# Mutating an antibody Fv against a ComFB family protein

A helix-borne phenylalanine, amid many charged side chains, marks this site on the late competence development ComFB family protein of Acidithiobacillus sp. The structures are models, and every effect on binding is computed from them rather than measured.

Target sequence: MGRPINLFESLVEDVLRQFTDDEEEFCDAMAMALNGIQPHYYCRPETISMMNAAEAEMEDCRFQAEESAKKALTYVRHYPKPQKL

Starting Fv: VH: DVQLQESGPSLVKPSQTLSLTCSVTGDSITSSRWSWIRKFPGNRLEYMGYVDRYGYAFYNPSLKSRISITRDTSKNQYYLDLNSVTTEDTATYYCANMSRDYWGQGTLVTVSA VL: DIVLTQSPATLSVTPGNSVSLSCRASQSVELFLHWYQQKSHESPRLLIKFADRRASGIPSRFSGSGSGTDFTLSINSVETEDFGMYFCQQERGRPNTFGGGTKLEIK

Folding the sequences together gives this model.
């Protein structure tokens, strides 16, 4: 049993990997997207299995991940890298 | 190299279930999202849905009552089931990984009495 | 659904000339607009992702521009292998949708 895992790390990564191959863009968008979502921590794999069986809950989480990731990627592309901030 | 190959019947009768298989070689289907797209006569394309790296499927709402996208990781295959077909479902069906631009060759499925 | 309207429906061009293809969205898709080429009896091929990023292996004569609702695919000095169908596709809203296509044909 390791540290708690934020479900949104996996979900947001899945979305961003569909849209960008640039690792710097990915990292900036990933950080921004995760900072824009209430984390959903879990420790046990069976929690994910239970969420999959409750389709509405997983669908809501994936919708949140998609929206946050797309907003972040749009921002990162229209505004120069945060390292100048 | 990654290859995708659609397989299934080329003729389906109205009211039956259209079932297709996409066989993937050169990459694991657990590494990405895998989609189904169809092209109607007249060059209209429709995104049908996908199965993600965790096995969860997402569907075009216009199809949600009739569509199922599933996978078998041991066979490295994913599947399309479309229930209650009509002649309006006649199309060329593609399996694809759109983010990596991998496409099957497409398979024409005709729905006819 | 977000409707993508492509114009013109058919574009006749002499090889060597340049063309522009239009894709207009019924609501903003931000930068989540992609362009595909499909030749007869072939599968679609990604040309441009995110409005203006050429996909791997795509010649520099292809370029994309636009954001929000108005997008353009430009083909500088059309070659004979460029004839076929061109589709825009958006991934901002659910469901993902495609435009009706532009057929590029020899004049």
């Amino acid at each position: 049993m390791g540290r708690p895992i934020n479900l949104f790390e996996s979900l947001v990564e899945d979305v961003l990997r569909q849209f960008t191959d640039d690792e710097e863009e990915f990292c900036d968008a990933m950080a921004m997207a995760l900072n824009g979502i209430q984390p959903h921590y879990y420790c046990r794999p069976e929690t994910i299995s239970m969420m999959n069986a409750a389709e509405a809950e997983m669908e809501d989480c994936r919708f949140q991940a998609e929206e946050s990731a797309k907003k972040a990627l749009t921002y990162v592309r229209h505004y120069p890298k945060p390292q100048k901030l | 190299d990654v290859q995708l190959q659609e397989s299934g019947p080329s003729l389906v009768k109205p009211s039956q279930t259209l079932s297709l298989t996409c066989s993937v070689t050169g990459d694991s289907i657990t590494s990405s999202r895998w989609s189904w797209i169809r092209k109607f006569p007249g060059n209209r394309l429709e995104y049908m849905g996908y199965v993600d790296r965790y096995g969860y499927a997402f569907y075009n709402p216009s199809l949600k009552s009739r569509i199922s996208i599933t996978r078998d990781t041991s066979k490295n295959q994913y599947y399309l089931d479309l229930n209650s077909v009509t002649t309006e479902d006649t199309a060329t069906y593609y399996c694809a990984n759109m983010s990596r631009d991998y496409w099957g060759q497409g398979t024409l499925v005709t729905v006819s009495a | 659904d977000i409707v993508l309207t492509q114009s013109p429906a058919t574009l006749s061009v002499t090889p060597g000339n340049s063309v522009s293809l239009s894709c207009r969205a019924s609501q903003s898709v931000e930068l989540f607009l992609h362009w595909y080429q499909q030749k007869s009896h072939e599968s679609p091929r990604l040309l441009i992702k995110f409005a203006d990023r050429r996909a791997s292996g795509i010649p520099s004569r292809f370029s994309g521009s636009g954001s929000g609702t108005d997008f353009t695919l430009s083909i500088n000095s059309v070659e004979t292998e460029d004839f076929g169908m061109y589709f825009c596709q958006q991934e901002r809203g659910r469901p993902n949708t495609f435009g009706g296509g532009t057929k590029l044909e020899i004049k």

Numbering runs sequentially along each chain. Binder residues are marked heavy or light, and all others belong to the target. Initially the light chain covers that phenylalanine, F19, along with K70 and R77, while the heavy chain faces D14, R62 and E66. Each trial is compared with the reference, the best design so far.

## Trial 1: heavy R to K at position 33, heavy S to L at position 99, light F to V at position 32

Heavy R33 forms salt bridges with D14 and E66 and, like heavy S99, rests against Q18. Light F32 packs against F19, K70 and L73. Mutating all three gives a large predicted loss.

The model cannot place the variant reliably. Valine may be too small to cover F19, but the mutations' effects cannot be separated.

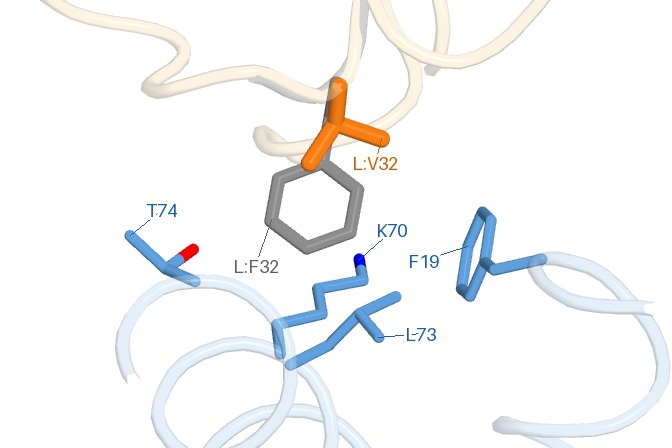
Light F to V at position 32, laid onto the earlier pose near F19 and K70, with the old side chain gray, the new orange and target residues blue. In every panel, a dashed line is a polar contact in that particular model; the discussion ignores those that don't recur across predictions.

## Trial 2: heavy Y to F at position 54

Heavy Y54 lies against S10 and hydrogen-bonds to it. Removing its hydroxyl is predicted to be helpful, and this variant becomes the reference.

The phenylalanine packs against S10 and D14. The hydrogen bond seems dispensable, perhaps because a plain ring costs less to strip of water.

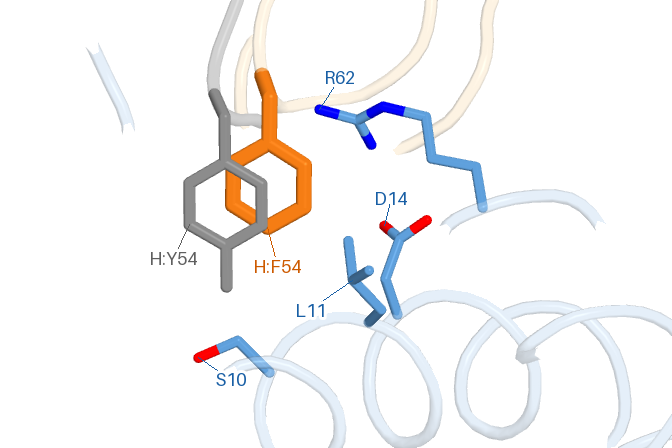
Heavy Y to F at position 54, with S10, L11 and D14.

## Trial 3: heavy R to L at position 33, heavy R to S at position 53, light F to D at position 50

In the reference, heavy R33 pairs with D14 and touches Q18, heavy R53 leans on D14, and light F50 contacts F19 and R77. The triple mutant comes out behind in the prediction.

Heavy L33 keeps only Q18, heavy S53 hydrogen-bonds to D14, and light D50 pairs with R77. These polar contacts may not repay the lost D14 salt bridge and aromatic packing.

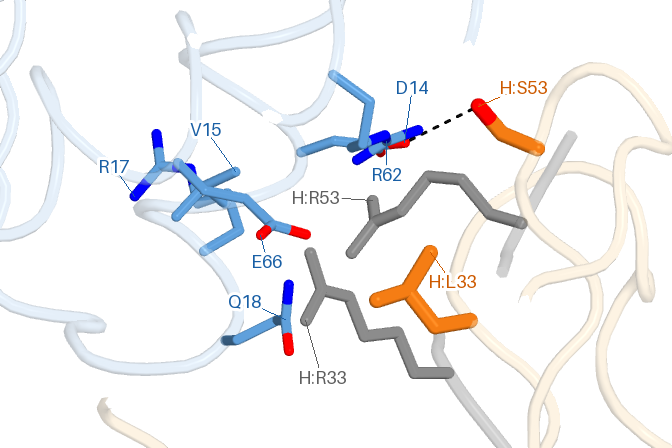
Heavy R to L at position 33 and R to S at position 53, near D14 and Q18.

## Trial 4: light L to E at position 31

Light L31 rests on T74 and R77. With glutamate there, predicted affinity rises, and the mutation joins the reference.

Light E31 still packs against R77, now with a salt bridge, and hydrogen-bonds to H78. An acid plausibly suits this basic patch better than leucine. Across the interface, heavy F54 gains hydrophobic contact with L7, L11 and I48, which may contribute.

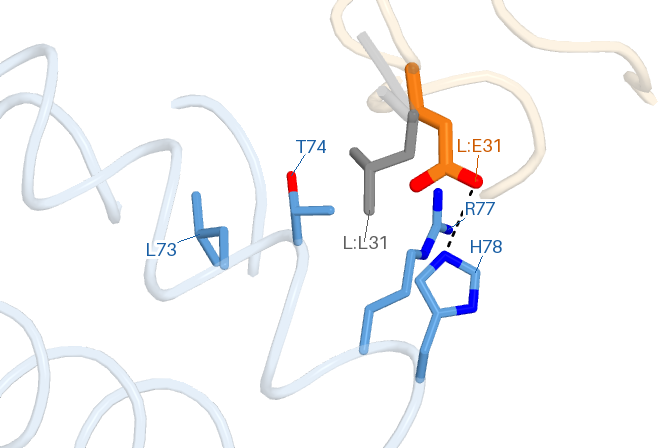
Light L to E at position 31, with T74, R77 and H78.

## Trial 5: heavy R to N at position 53

Heavy R53 now touches S10 and forms salt bridges with E13 and D14. Asparagine leaves predicted binding essentially unchanged, so arginine stays.

Heavy N53 only grazes S10, D14 and R62. The lost salt bridges apparently add little, as is common for charges exposed to water.

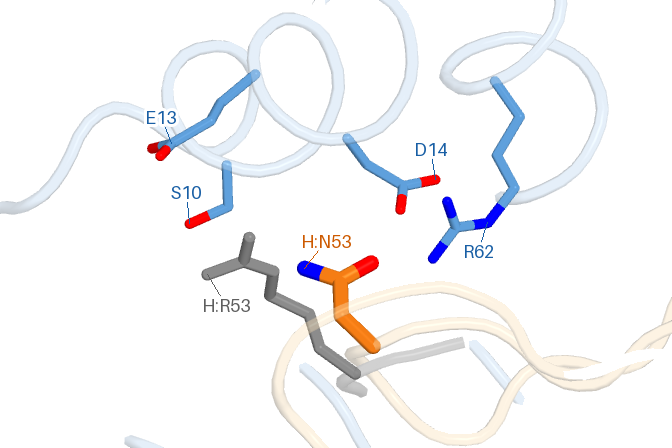
Heavy R to N at position 53, with S10, E13 and D14.

## Trial 6: light E to Q at position 30

Light E30 only brushes T74. Swapping acid for amide is predicted to be harmless, but brings no gain and is not kept.

Light Q30 hydrogen-bonds to T74, while light E31 loses its salt bridge with R77. The two effects may cancel.

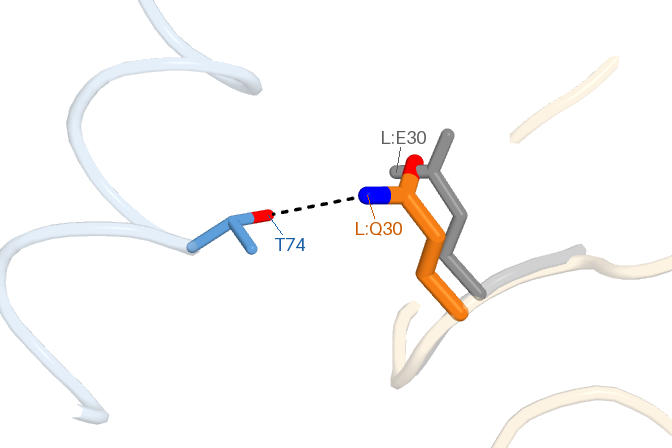
Light E to Q at position 30, beside T74.

## Trial 7: heavy S to A at position 99

Heavy S99 sits against Q18. Alanine comes out level in the prediction, and the reference stands.

Heavy A99 makes the same contact, suggesting that the hydroxyl contributes little.

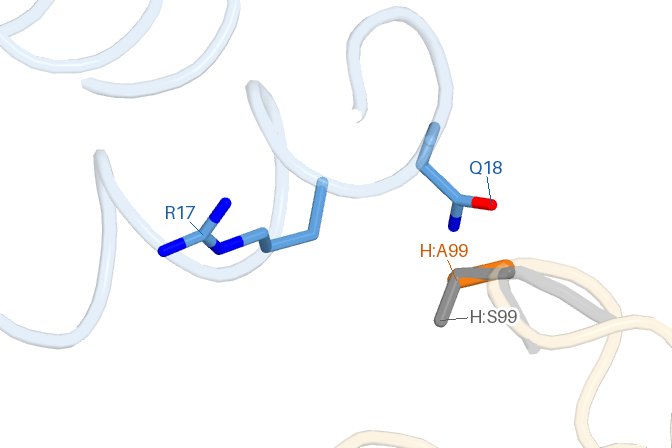
Heavy S to A at position 99, near R17 and Q18.

## Trial 8: heavy D to Y at position 52, light E to S at position 91, light R to L at position 92

Heavy D52 pairs with R62. Light E91 packs against F19, light R92 pairs with E67, and both hydrogen-bond to K70 through their backbones. Replacing them together is predicted to be very harmful.

No dependable pose emerges. Removing salt bridge partners from both chains could explain this, though no single mutation can be blamed.

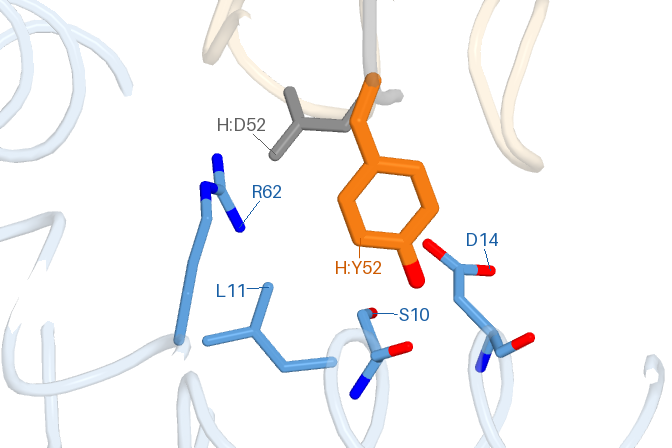
Heavy D to Y at position 52, laid onto the earlier pose near D14 and R62.

## Trial 9: heavy R to L at position 53, light E to D at position 31, light F to E at position 50

Heavy R53 contacts S10, E13 and D14, light E31 engages R77 and H78, and light F50 lies against F19, L73 and R77. After these mutations, predicted affinity falls sharply.

Heavy L53 touches D14, and light E50 meets F19 and pairs with R77, but light D31 has no lasting contact. Aspartate may be too short and the missing ring may matter, although neither is tested alone.

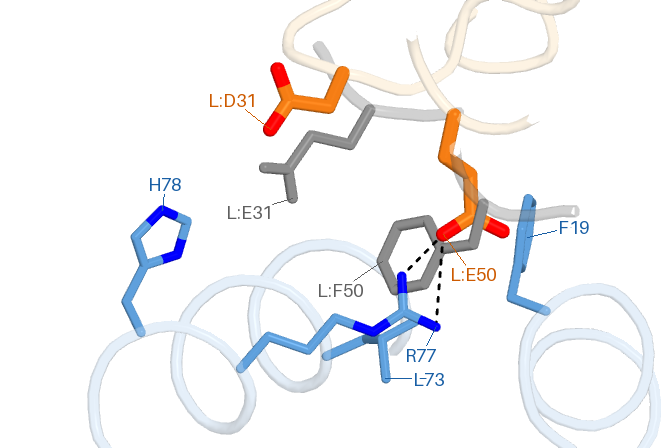
Light F to E at position 50 and E to D at position 31, with F19, R77 and H78.

## Trial 10: heavy D to N at position 52

This mutation neutralizes heavy D52, the salt bridge partner of R62, while keeping its shape. Predicted binding is greatly reduced.

Heavy N52 touches D14 instead, the pose shifts, and heavy F54 leaves L7, L11 and I48. Since size barely changes, the charge probably helps hold this loop in place on the target.

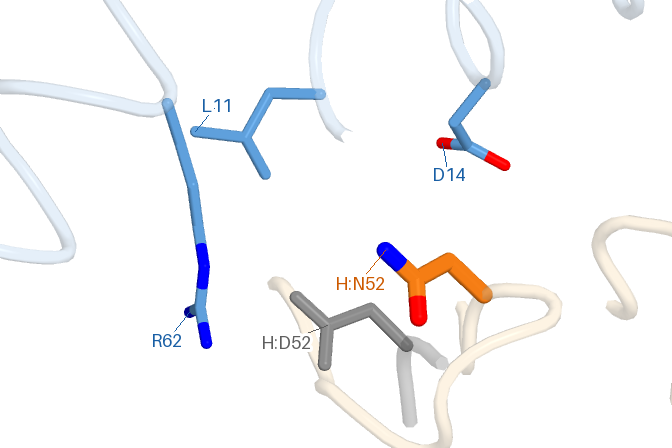
Heavy D to N at position 52, with D14 and R62.

## Trial 11: light F to W at position 32

Light F32 packs against F19 and K70. The larger aromatic comes out far behind in the prediction.

Tryptophan keeps both partners, but the Fv moves and heavy F54 loses L7, L11 and I48. Extra bulk here may disturb the fit elsewhere.

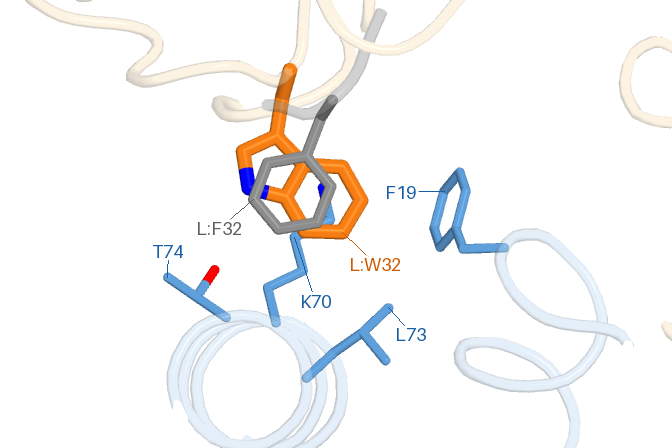
Light F to W at position 32, with F19 and K70.

## Trial 12: light F to E at position 32

Here an acid replaces the ring lying against F19 and K70. The result is a large predicted loss.

The model finds no convincing placement, despite the nearby lysine. Together with the tryptophan result, this suggests a need for a nonpolar side chain of about phenylalanine's size.

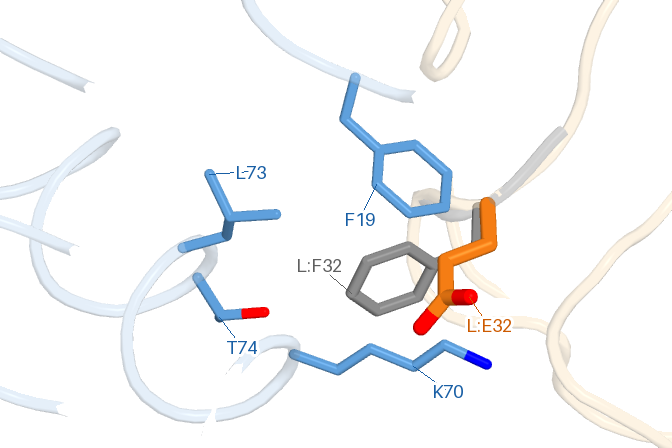
Light F to E at position 32, laid onto the earlier pose near F19 and K70.

## Trial 13: heavy D to G at position 52

Glycine removes the side chain that pairs with R62. This is predicted to be harmful.

Heavy G52 makes no stable contact, the pose shifts, and heavy F54 again leaves its hydrophobic partners. Losing the charge is the likely cause, though the contacts do not explain why glycine costs less than asparagine.

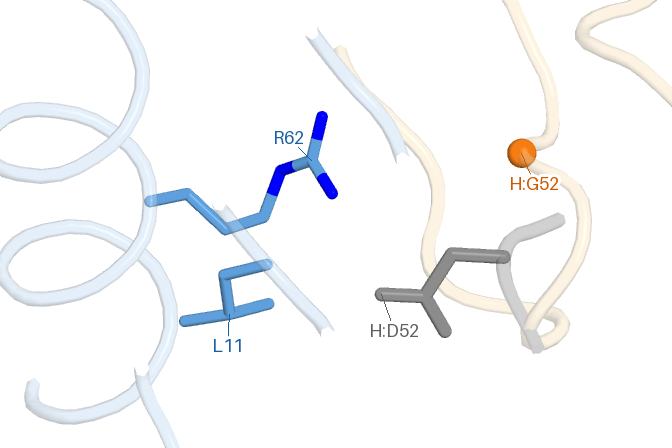
Heavy D to G at position 52, near L11 and R62.

## Trial 14: light E to D at position 91

Light E91 touches F19, and its backbone hydrogen-bonds to K70. With the shorter acid, predicted binding is reduced.

Light D91 retains both contacts, but light F50 loses F19 and heavy Y56 loses N52 and R62. The cost may be indirect, since the local contacts do not account for it.

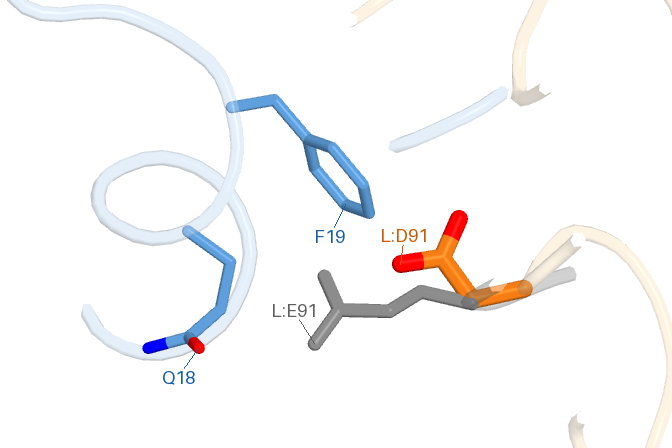
Light E to D at position 91, with Q18 and F19.

## Trial 15: heavy A to T at position 57, light R to L at position 53, light R to L at position 94

Heavy A57 has no persistent contact. Light R53 hydrogen-bonds to the F19 backbone and pairs with E25, but sits near the like-charged R77. Light R94 forms salt bridges with E59 and E66. The combination comes out ahead in the prediction and becomes the reference.

Heavy T57 hydrogen-bonds to N52 through side chain and backbone, light L53 is out of contact, and light L94 packs against E66. The pose shifts: heavy F54 leaves L7, L11 and I48, heavy Y56 now covers them, and heavy Y50 gains a hydrogen bond to R62. New hydrogen bonds and less repulsion at R77 may both help, but the credit cannot be divided.

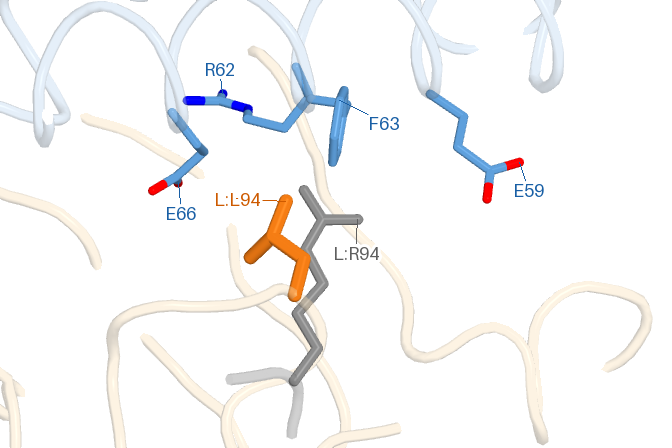
Light R to L at position 94, with E59, R62 and E66.

## Trial 16: heavy Y to T at position 50

Heavy Y50 packs against R62 and hydrogen-bonds to R62 and E66. With threonine, predicted affinity falls steeply, so tyrosine stays.

Heavy T50 loses touch with the target. Hydrogen bonds from heavy G55 and T57 to N52, and from heavy Y56 to Y42, also disappear. Tyrosine's reach probably steadies the whole loop.

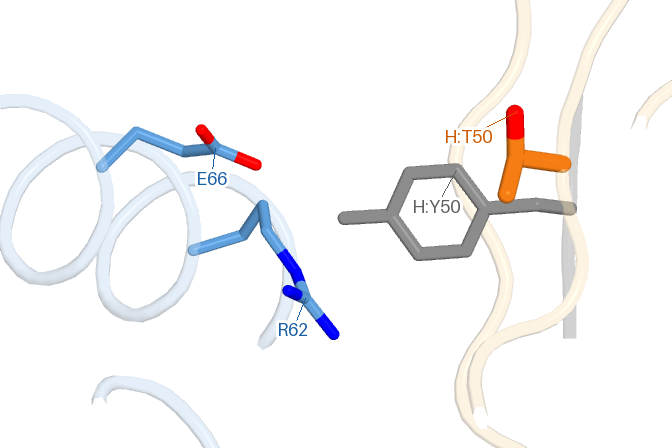
Heavy Y to T at position 50, with R62 and E66.

## The resulting design

The best design overall is that of trial 15, which also carries the mutations of trials 2 and 4. Its predicted binding is much improved over the start, with moderate confidence in the modelled interface.

Final Fv: VH: DVQLQESGPSLVKPSQTLSLTCSVTGDSITSSRWSWIRKFPGNRLEYMGYVDRFGYTFYNPSLKSRISITRDTSKNQYYLDLNSVTTEDTATYYCANMSRDYWGQGTLVTVSA VL: DIVLTQSPATLSVTPGNSVSLSCRASQSVEEFLHWYQQKSHESPRLLIKFADLRASGIPSRFSGSGSGTDFTLSINSVETEDFGMYFCQQERGLPNTFGGGTKLEIK

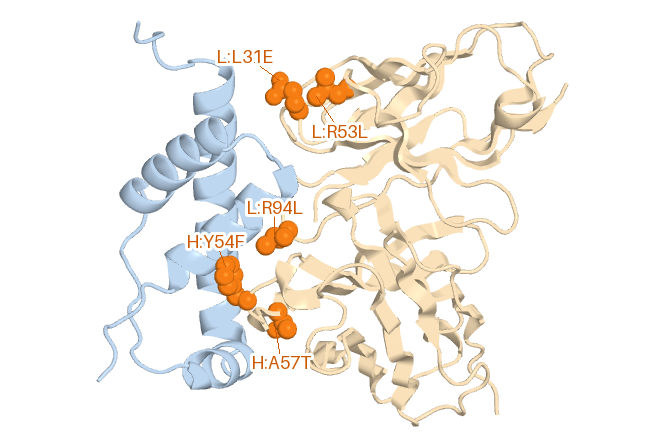
The final complex, with the target pale blue, the binder pale orange and side chains that differ from the start as orange spheres.

## What the target wants

Around F19 and K70, the predictions favor phenylalanine at light 32 and glutamate over aspartate at light 91. Light F50 also covers F19, and both combinations that make it acidic fare poorly. Around R62 and E66, they favor aspartate at heavy 52 and tyrosine at heavy 50. Heavy R33 and light R92 supply further salt bridges, though neither is tested alone.

The predictions also prefer phenylalanine to tyrosine at heavy 54, with heavy Y56 covering the hydrophobic patch at L7, L11 and I48 in the final model. Glutamate is favored over leucine at light 31, although its R77 and H78 contacts are absent from the final pose. Heavy T57 with light L53 and L94 is supported only as a set. Heavy 53, heavy 99 and light 30 tolerate the single polar or small replacements tried.

The changes to avoid, on these predictions, are neutralizing heavy 52, shortening heavy 50 or light 91, and enlarging or charging light 32.